The target is a Rieske domain-containing protein from Alcanivoracaceae.

Target sequence: MTRGAFLFQRLLRLDQLHDGLKARFRLGRHELLLVCVGTEVFILDARCPHAGADLGRGSLSGYQLRCPGHGQTFDVRAGGRAGQPARYPVVYDGQWLGVEL

Starting antibody Fv, numbered sequentially along each chain: VH: QVQLVQSGAEVKKPGSSVKVSCKASGGTFSNLIISWVRQAPGQGLEYLGYIFNLLDITRYNQKFKGRVTITADKSTSTAYMELSSLRSEDTAVYYCARKDYDPSTGTTTDYWGQGTMVTVSS VL: DVVMTQSPLSLPVTLGQPASISCRSSQSVLFTDGTNYLYWFQQRPGQSPRRLIYKASNRDSGVPDRFSGSGSGTDFTLKISRVEAEDVGVYYCMQDYEMPPTFGQGTKLEIK

Backbone model:
Amino acid sequence: MTRGAFLFQRLLRLDQLHDGLKARFRLGRHELLLVCVGTEVFILDARCPHAGADLGRGSLSGYQLRCPGHGQTFDVRAGGRAGQPARYPVVYDGQWLGVEL
Amino acid sequence: QVQLVQSGAEVKKPGSSVKVSCKASGGTFSNLIISWVRQAPGQGLEYLGYIFNLLDITRYNQKFKGRVTITADKSTSTAYMELSSLRSEDTAVYYCARKDYDPSTGTTTDYWGQGTMVTVSS
Amino acid sequence: DVVMTQSPLSLPVTLGQPASISCRSSQSVLFTDGTNYLYWFQQRPGQSPRRLIYKASNRDSGVPDRFSGSGSGTDFTLKISRVEAEDVGVYYCMQDYEMPPTFGQGTKLEIK
């Protein structure tokens, strides 16, 4: 997936980031899940690719995100691979963190 | 009881560089944005840039065209601002400012250094 | 850059009377979650700036309740319900919605 010249979509302020943060966003048709593990930030599709459960309601332990529907665990670092939630590049602008969609 | 203590006043010649330090004492929050702001004599406030300590992200006001560099030493809780290719219009008091965010209460606290006078004269 | 315009630039006030300072931004500083990224600072003579109000209407800790902020989008107001002698100084609004953060010109509050 190429980074497009589309609009930067602001999600949250940098100072809101902390280890263990899990936050859900809706941007039009996109349902996104932001996860912070240590100093790493991941933005994923909020819907489980298997059954569409809301991963935002799942548990996060280290890099492991547990689907609340069937208990399937996803490593957030593997996002965007086959069978994993889609992953979106994190974009920073000013004091904002977001995505380009 | 956070205090920000800046390095002392400096007199510089045009074309040289200055590096101002800002040492924090105290503070219990991990998500720190350390900003630099200047104030020319009798003038208002002008933002230079920041460093976000958690992710080592820096951003600068484009007005300075790469003349500003902001760094931090996490082990000493010290931020630095270096301004190069100095001009007489860079004469100002330079402030560091720190914003602490408390996720347990959702409140923020703002702290400012005492300021560092930088005079650029030939 | 977002231009912040304050009014008035000079504000002589009688002790015990109210004061009001306007700040207008050249574009909205309101985020989709309802947060306005607008701040008020006080700079007493010879001192560093001090934040009074964050996110348009929230007082910082230790700021007296005679200070209040209001407004949304592009129009904001700082009010002091009863001016005291220690309120002398210059007041700045600031936005940090867009990079770079920008300040208003300042409003000098003096006691008549």

All the structures and binding effects here are predicted by computation, not measured.

## Variant 1

The edits are VH F52V with VL Y37G, D96Q and P101Y. VH Phe52 rests on target Leu14 and Asp15. VL Tyr37 lies against target Arg13 and Trp96, VL Asp96 holds that arginine by a salt bridge and a backbone hydrogen bond, and VL Pro101 grazes target Gln95.

Where these edits are made, predicted affinity falls steeply. No reliable pose emerges, but removing aromatic surface and a charge pair together is a plausible cause.

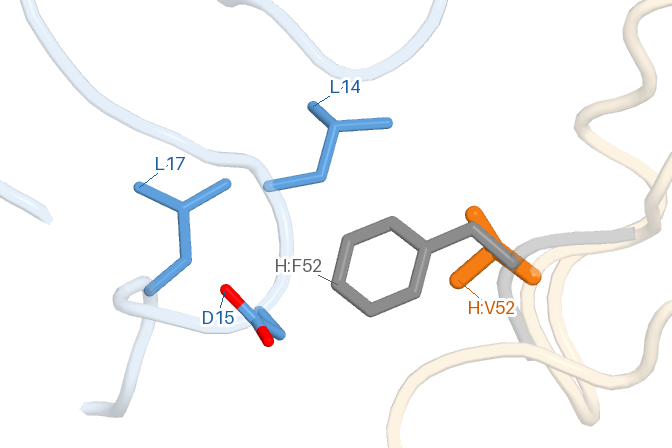
VH F52V laid onto the starting pose near target Leu14, Asp15 and Leu17, with the old side chain gray, the new one orange and target residues blue. These views use one predicted model apiece and draw its polar contacts as dashes; the text counts only contacts that most of the models share.

## Variant 2

The starting design receives VH Y50N and K99Y with VL D96Q and E98Q. VH Tyr50 covers target Leu14, Gly94 and Gln95 and hydrogen-bonds to the glycine's backbone, while VH Lys99 sits near the similarly charged target Arg13. VL Asp96 and Glu98 pair with target Arg13 and Arg10, respectively.

Carrying these edits, the binder forms a far weaker predicted interaction, and its placement is uncertain. Any relief of repulsion is probably outweighed by losing the VH Tyr50 ring and both negative charges.

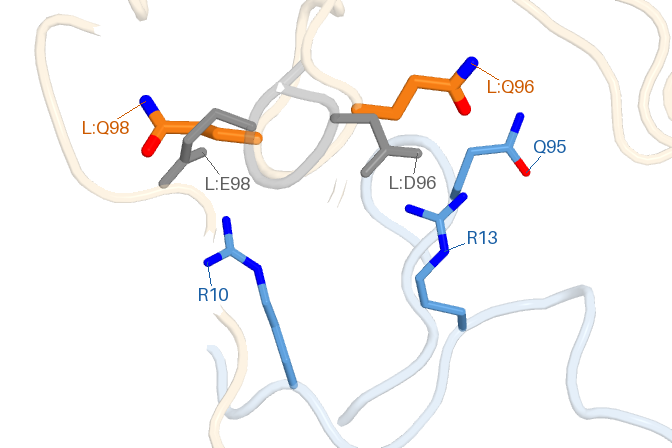
VL D96Q and E98Q with target Arg10, Arg13 and Gln95.

## Variant 3

VH I33H, F52R and R59V accompany VL D96W. VH Ile33 brushes target Asp15 and Gln95, and VH Arg59 brushes target Tyr92 and Gly94. VH Phe52 meets target Leu14 and Asp15, and VL Asp96 pairs with target Arg13.

The result for computed binding is a loss, so the starting design stays. Without a dependable pose the cause is open, though once again target Arg13 is denied its acidic partner.

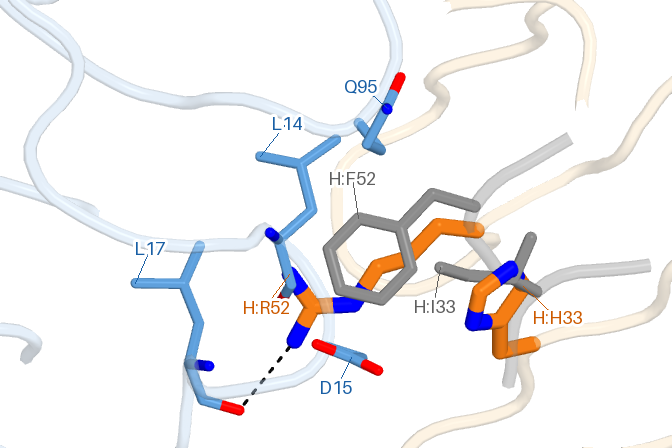
VH F52R and I33H with target Leu14, Asp15, Leu17 and Gln95.

## Variant 4

VL M99S shortens a side chain that lies against target Gly94.

The binder bearing it is predicted to perform like the starting design, and the edit is not kept. The serine only skims target Asp93 and Gly94, but VH Arg59 gains a hydrogen bond to the target Tyr92 backbone and VL Asp96 meets target Gln95. These gains may offset the lost packing.

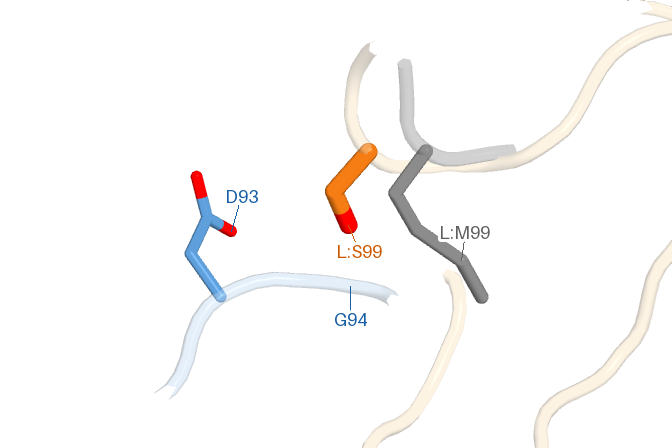
VL M99S beside target Asp93 and Gly94.

## Variant 5

VL F31M replaces a ring that rests on target Arg10 and Trp96.

With this edit, predicted affinity drops, and the phenylalanine stays. Methionine reaches the same residues, so the contacts alone do not explain the loss. A flat, rigid ring probably suits the faces of arginine and tryptophan better than a flexible chain does.

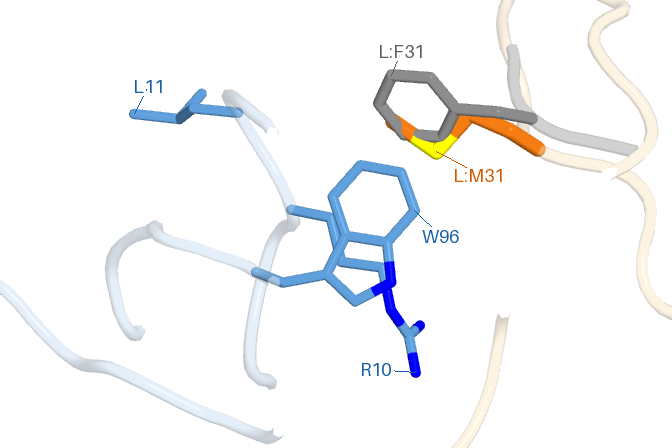
VL F31M with target Arg10, Leu11 and Trp96.

## Variant 6

VH L54F enlarges a CDR-H2 residue that touches target Leu17.

Carrying it, the binder forms a stronger modelled interaction and becomes the best design so far. The ring keeps target Leu17 and also reaches His18, Cys36 and Thr39. It likely fills a patch that leucine covers only in part.

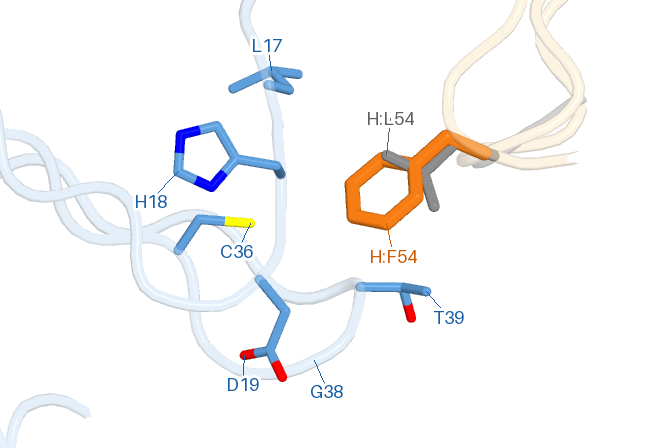
VH L54F among target Leu17, His18, Cys36 and Thr39.

## Variant 7

VH F52N is paired with VL Y97F. VH Phe52 now contacts target Leu14, Asp15 and Leu17. VL Tyr97 lies against target Arg10 and Trp96, with a hydrogen bond to the first and a backbone hydrogen bond to the second.

Predicted binding shows a loss relative to the best design so far, and the pair is set aside. VH Asn52 hardly reaches target Leu14, and VL Phe97 loses the hydrogen bond to target Arg10. Nearby, VH Phe54 adds target Gly38, while VH Leu55 trades target Thr39 for Leu14 and Leu17. Either edit could be responsible in this setting.

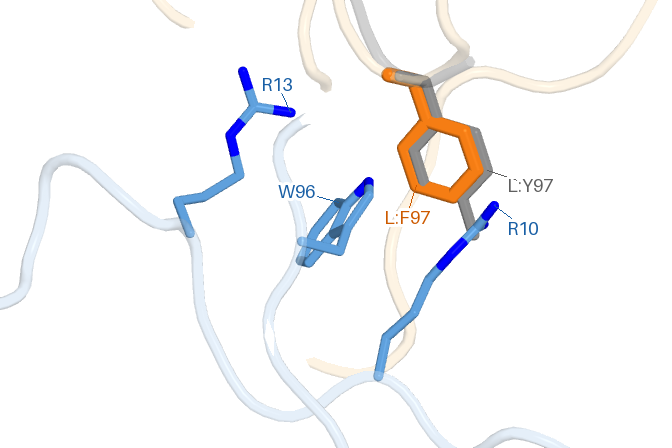
VL Y97F with target Arg10, Arg13 and Trp96.

## Variant 8

VH F52N and VL Y97F return, joined by VH I33T and L55V. VH Ile33 currently touches target Asp15, and VH Leu55 touches target Thr39 and Tyr92.

The binder bearing all four is predicted to outperform the best design so far, and they are carried forward. VH Asn52 now settles against target Leu14, VH Val55 keeps target Tyr92, and VH Thr33 makes no lasting contact. VH Lys99 gains contact with target Asp15, while VL Phe97 behaves as in variant 7.

The difference from that variant lies in VH I33T and L55V, singly or together. Smaller side chains may let the neighboring loops seat differently, a reminder that an edit's value can depend on its company.

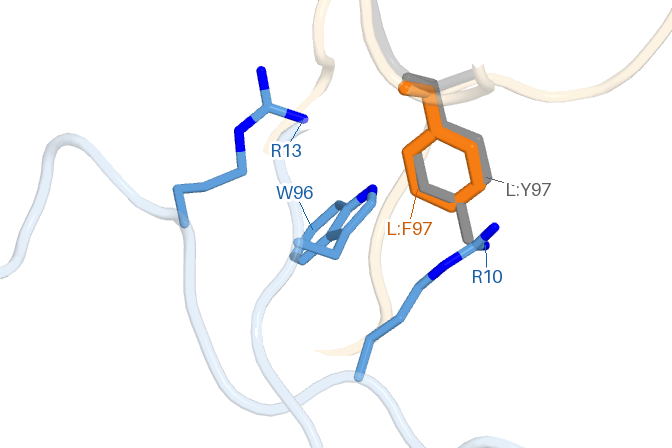
VL Y97F in this combination, near target Arg10, Arg13 and Trp96.

## Variant 9

VH L32Y and I34N change CDR-H1 residues that have no stable contact with the target.

Where they are made, predicted affinity climbs, giving a new best design so far. Neither new residue contacts the target steadily, so direct contacts do not explain the gain. An effect on loop shape is possible, and neither edit can be credited alone.

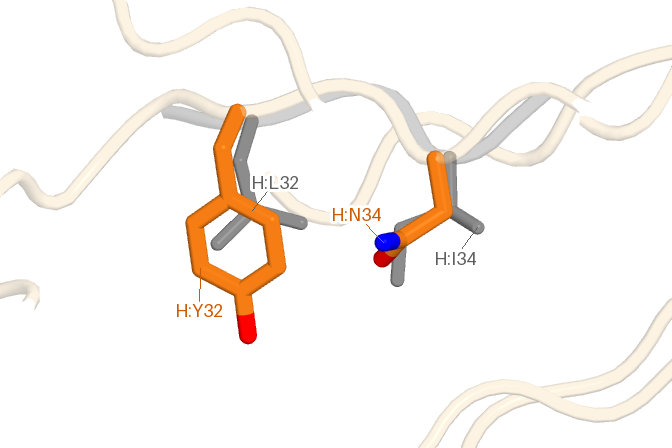
VH L32Y and I34N, with no target residue close enough to draw.

## Variant 10

VL Y39D puts an acid where tyrosine grazes target Arg13.

The modelled interaction matches that of the best design so far, which is retained. The aspartate finds no steady partner. VL Asp96 and Glu98 gain hydrogen bonds to target Gln95, but VH Tyr50 leaves that residue and VH Lys99 loses its packing and salt bridge with target Asp15. These shifts may cancel.

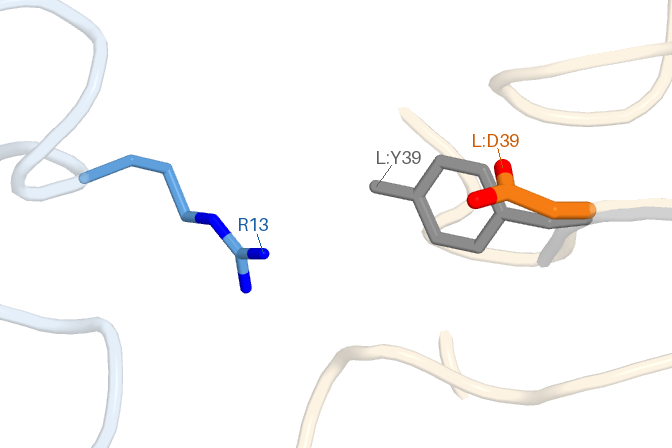
VL Y39D near target Arg13.

## Variant 11

The edits are VH N31D and VL Y37T. VH Asn31 hydrogen-bonds to the backbone of target Leu14 and Leu17, and VL Tyr37 spans target Arg13 and Trp96.

The result for predicted binding is a large loss, and both are discarded. VH Asp31 disengages, and VL Thr37 retains only target Arg13. VH Tyr50 also loses target Gln95, and VH Thr108 loses target Asp15. Both edits may contribute: an aspartate side chain cannot donate hydrogen bonds as an amide does, and threonine lacks a ring's reach.

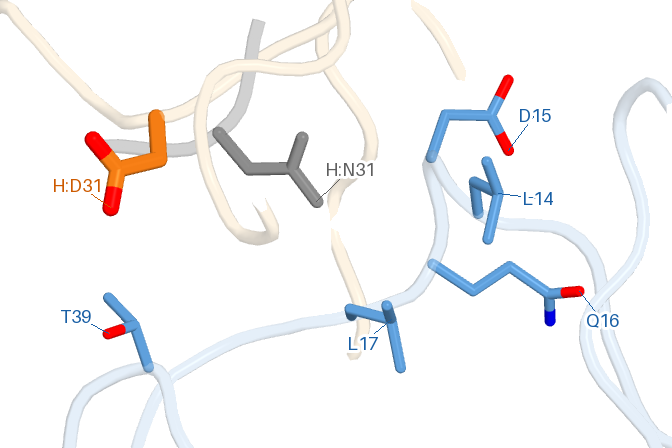
VH N31D beside target Leu14, Asp15, Gln16 and Leu17.

## Variant 12

VL Y37R comes with the reversion VL F97Y. Both existing rings touch target Trp96, and VL Tyr37 also touches target Arg13.

The binder bearing them is predicted to fall far short of the best design so far, and yields no trustworthy pose. A positive charge beside target Arg13 is the likelier problem, since earlier designs accommodate VL Tyr97, but the edits are not tested apart.

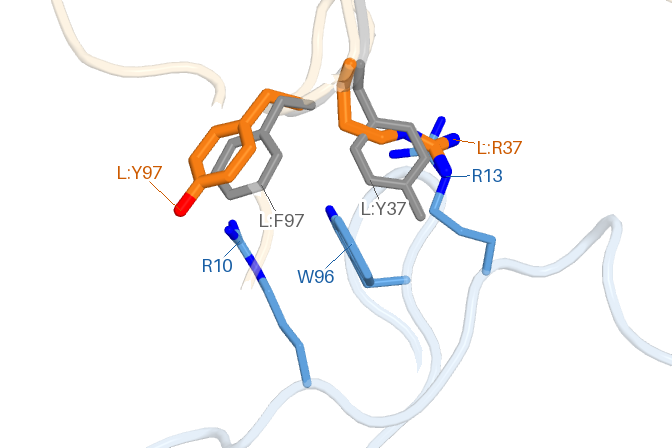
VL F97Y and Y37R laid onto the earlier design's pose, with target Arg10, Arg13 and Trp96.

## Variant 13

VH N52Y and F54L join VL D96Y and F97Y. VH Asn52 touches target Leu14, and VH Phe54 covers the patch around target Leu17. VL Asp96 and Phe97 engage target Arg13 and Trp96, respectively.

With these edits, expected affinity drops sharply, and none is kept. The new contacts cannot be assigned reliably. Undoing the gain of variant 6 while removing a salt bridge is a likely explanation.

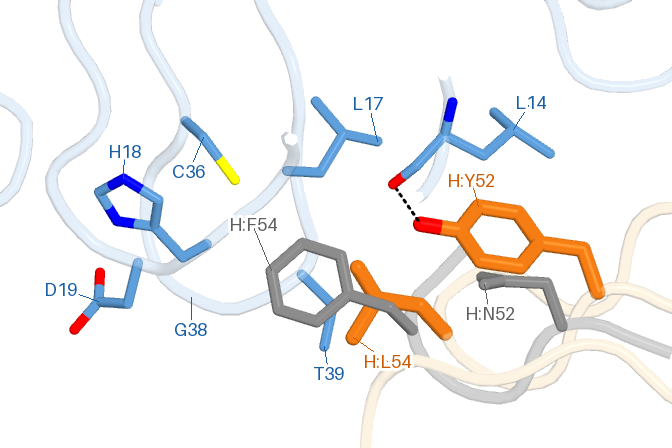
VH F54L and N52Y with target Leu14, Leu17, His18, Cys36 and Thr39.

## Variant 14

VL P101S changes a CDR-L3 proline that lightly touches target Gln95.

Carrying it, the binder forms a predicted interaction about equal to that of the best design so far, which stays unchanged. Serine makes no persistent contact, suggesting that the proline's touch contributes little.

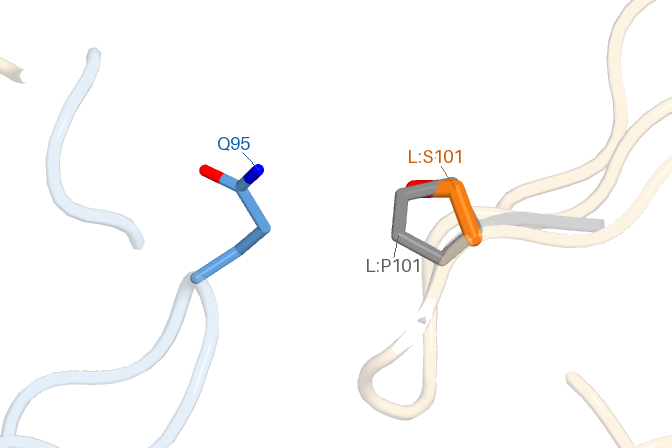
VL P101S near target Gln95.

## Variant 15

VL P101A replaces the same proline, alongside VH T107D at a CDR-H3 position with no steady target contact.

Computed binding is at parity with the best design so far, and neither edit is adopted. Neither new residue engages the target, so both positions appear peripheral.

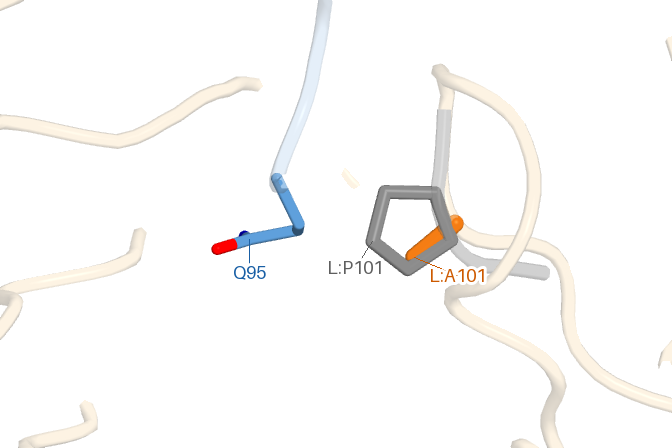
VL P101A near target Gln95.

## Variant 16

VH N31Q, F54I and I57L accompany VL M99W. VH Asn31 bonds to the target backbone at Leu14 and Leu17, and VH Phe54 covers target Leu17, His18, Cys36 and Thr39. VH Ile57 meets target Tyr92, and VL Met99 meets target Gly94.

This binder is predicted to underperform the best design so far and is dropped. VH Gln31 keeps the bond to target Leu17 and touches His18, while VH Ile54 reaches only target Leu14 and Leu17. The other edited positions keep their partners. VH Asp56 gains a hydrogen bond to target Thr39, but VH Lys99 and Tyr101 lose target Asp15 and Gln16, respectively. Reduced coverage at VH 54 and the lost polar contacts may share the blame.

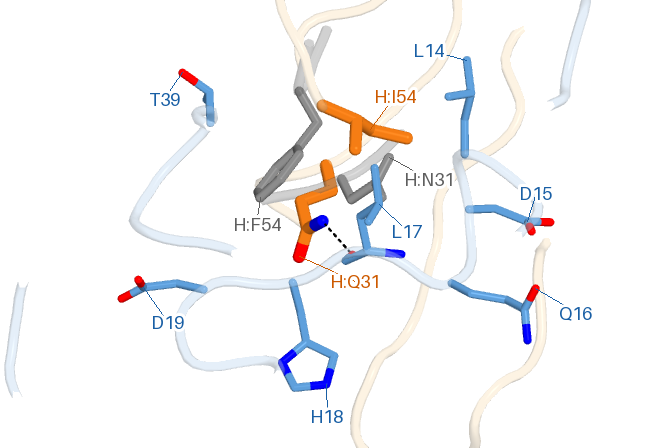
VH F54I and N31Q with target Leu14, Leu17, His18 and Thr39.

## Variant 17

The edits are VH F54L, V55L and T105F with VL F97L. VH Phe54 occupies the patch around target Leu17, VH Val55 touches target Tyr92, and VH Thr105 has no steady partner. VL Phe97 lies against target Trp96.

Where these edits are made, predicted affinity falls far below that of the best design so far. VH Leu54 keeps target Leu17 and Thr39 but misses His18 and Cys36. VH Leu55 adds target Leu17, VH Phe105 stays unengaged, and VL Leu97 retains its packing and backbone bond with target Trp96. Losing both interface rings probably matters, though their shares are unknown.

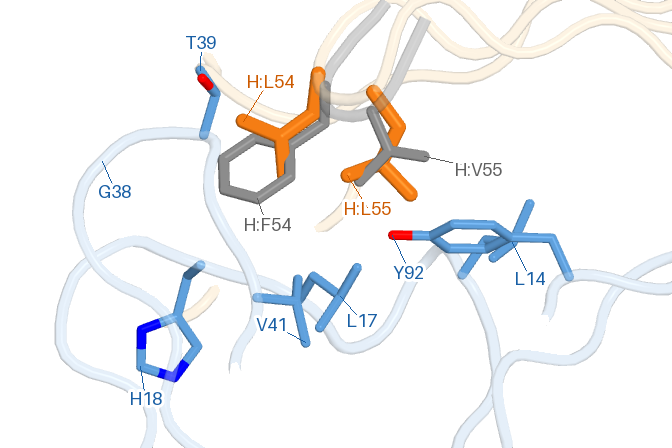
VH F54L and V55L with target Leu17, His18, Thr39 and Tyr92.

## The resulting design

The best design overall is variant 9, predicted to bind far better than the start, with a confidently modelled interface. It carries VH L32Y, I33T, I34N, F52N, L54F and L55V, plus VL Y97F.

Final sequence: VH: QVQLVQSGAEVKKPGSSVKVSCKASGGTFSNYTNSWVRQAPGQGLEYLGYINNFVDITRYNQKFKGRVTITADKSTSTAYMELSSLRSEDTAVYYCARKDYDPSTGTTTDYWGQGTMVTVSS VL: DVVMTQSPLSLPVTLGQPASISCRSSQSVLFTDGTNYLYWFQQRPGQSPRRLIYKASNRDSGVPDRFSGSGSGTDFTLKISRVEAEDVGVYYCMQDFEMPPTFGQGTKLEIK

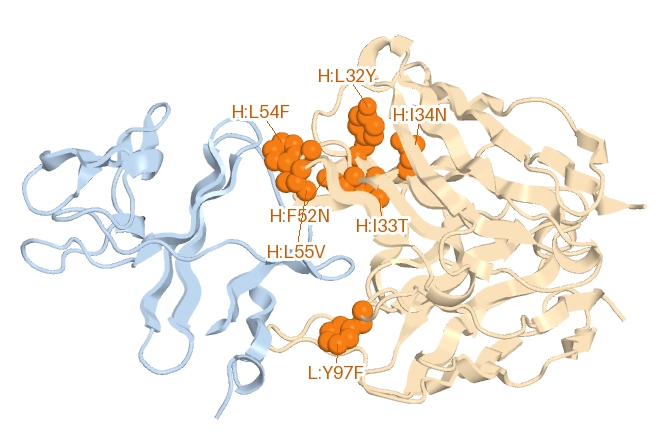
The whole final complex, with the target pale blue, the binder pale orange and side chains that differ from the start as orange spheres.

The predictions favor an aromatic ring at VH 54 over target Leu17, His18, Cys36 and Thr39, the only gain traced to a single edit. Around it, the favored design uses the VH Asn31 amide and VH Tyr50 to bond to the target backbone, aliphatic VH Val55 and Ile57 against target Tyr92, and positive VH Lys99 opposite target Asp15. Smaller residues at VH 33, 52 and 55 are supported only as a set with VL Phe97, and VH Tyr32 and Asn34 only as a pair.

Against target Arg10, Arg13 and Trp96, the predictions favor rings at VL 31, 37 and 97, with acids at VL 96 and 98 to pair with the arginines. Of these, only VL 31 is tested alone. VL 39, 99 and 101 each tolerate a smaller residue.

The changes to avoid, on this computed evidence, are trading the rings at VH 54 or VL 31 for aliphatic chains and, judging from combined edits, removing the VL Asp96 charge, replacing VH Asn31, or putting a small or positive residue at VL 37.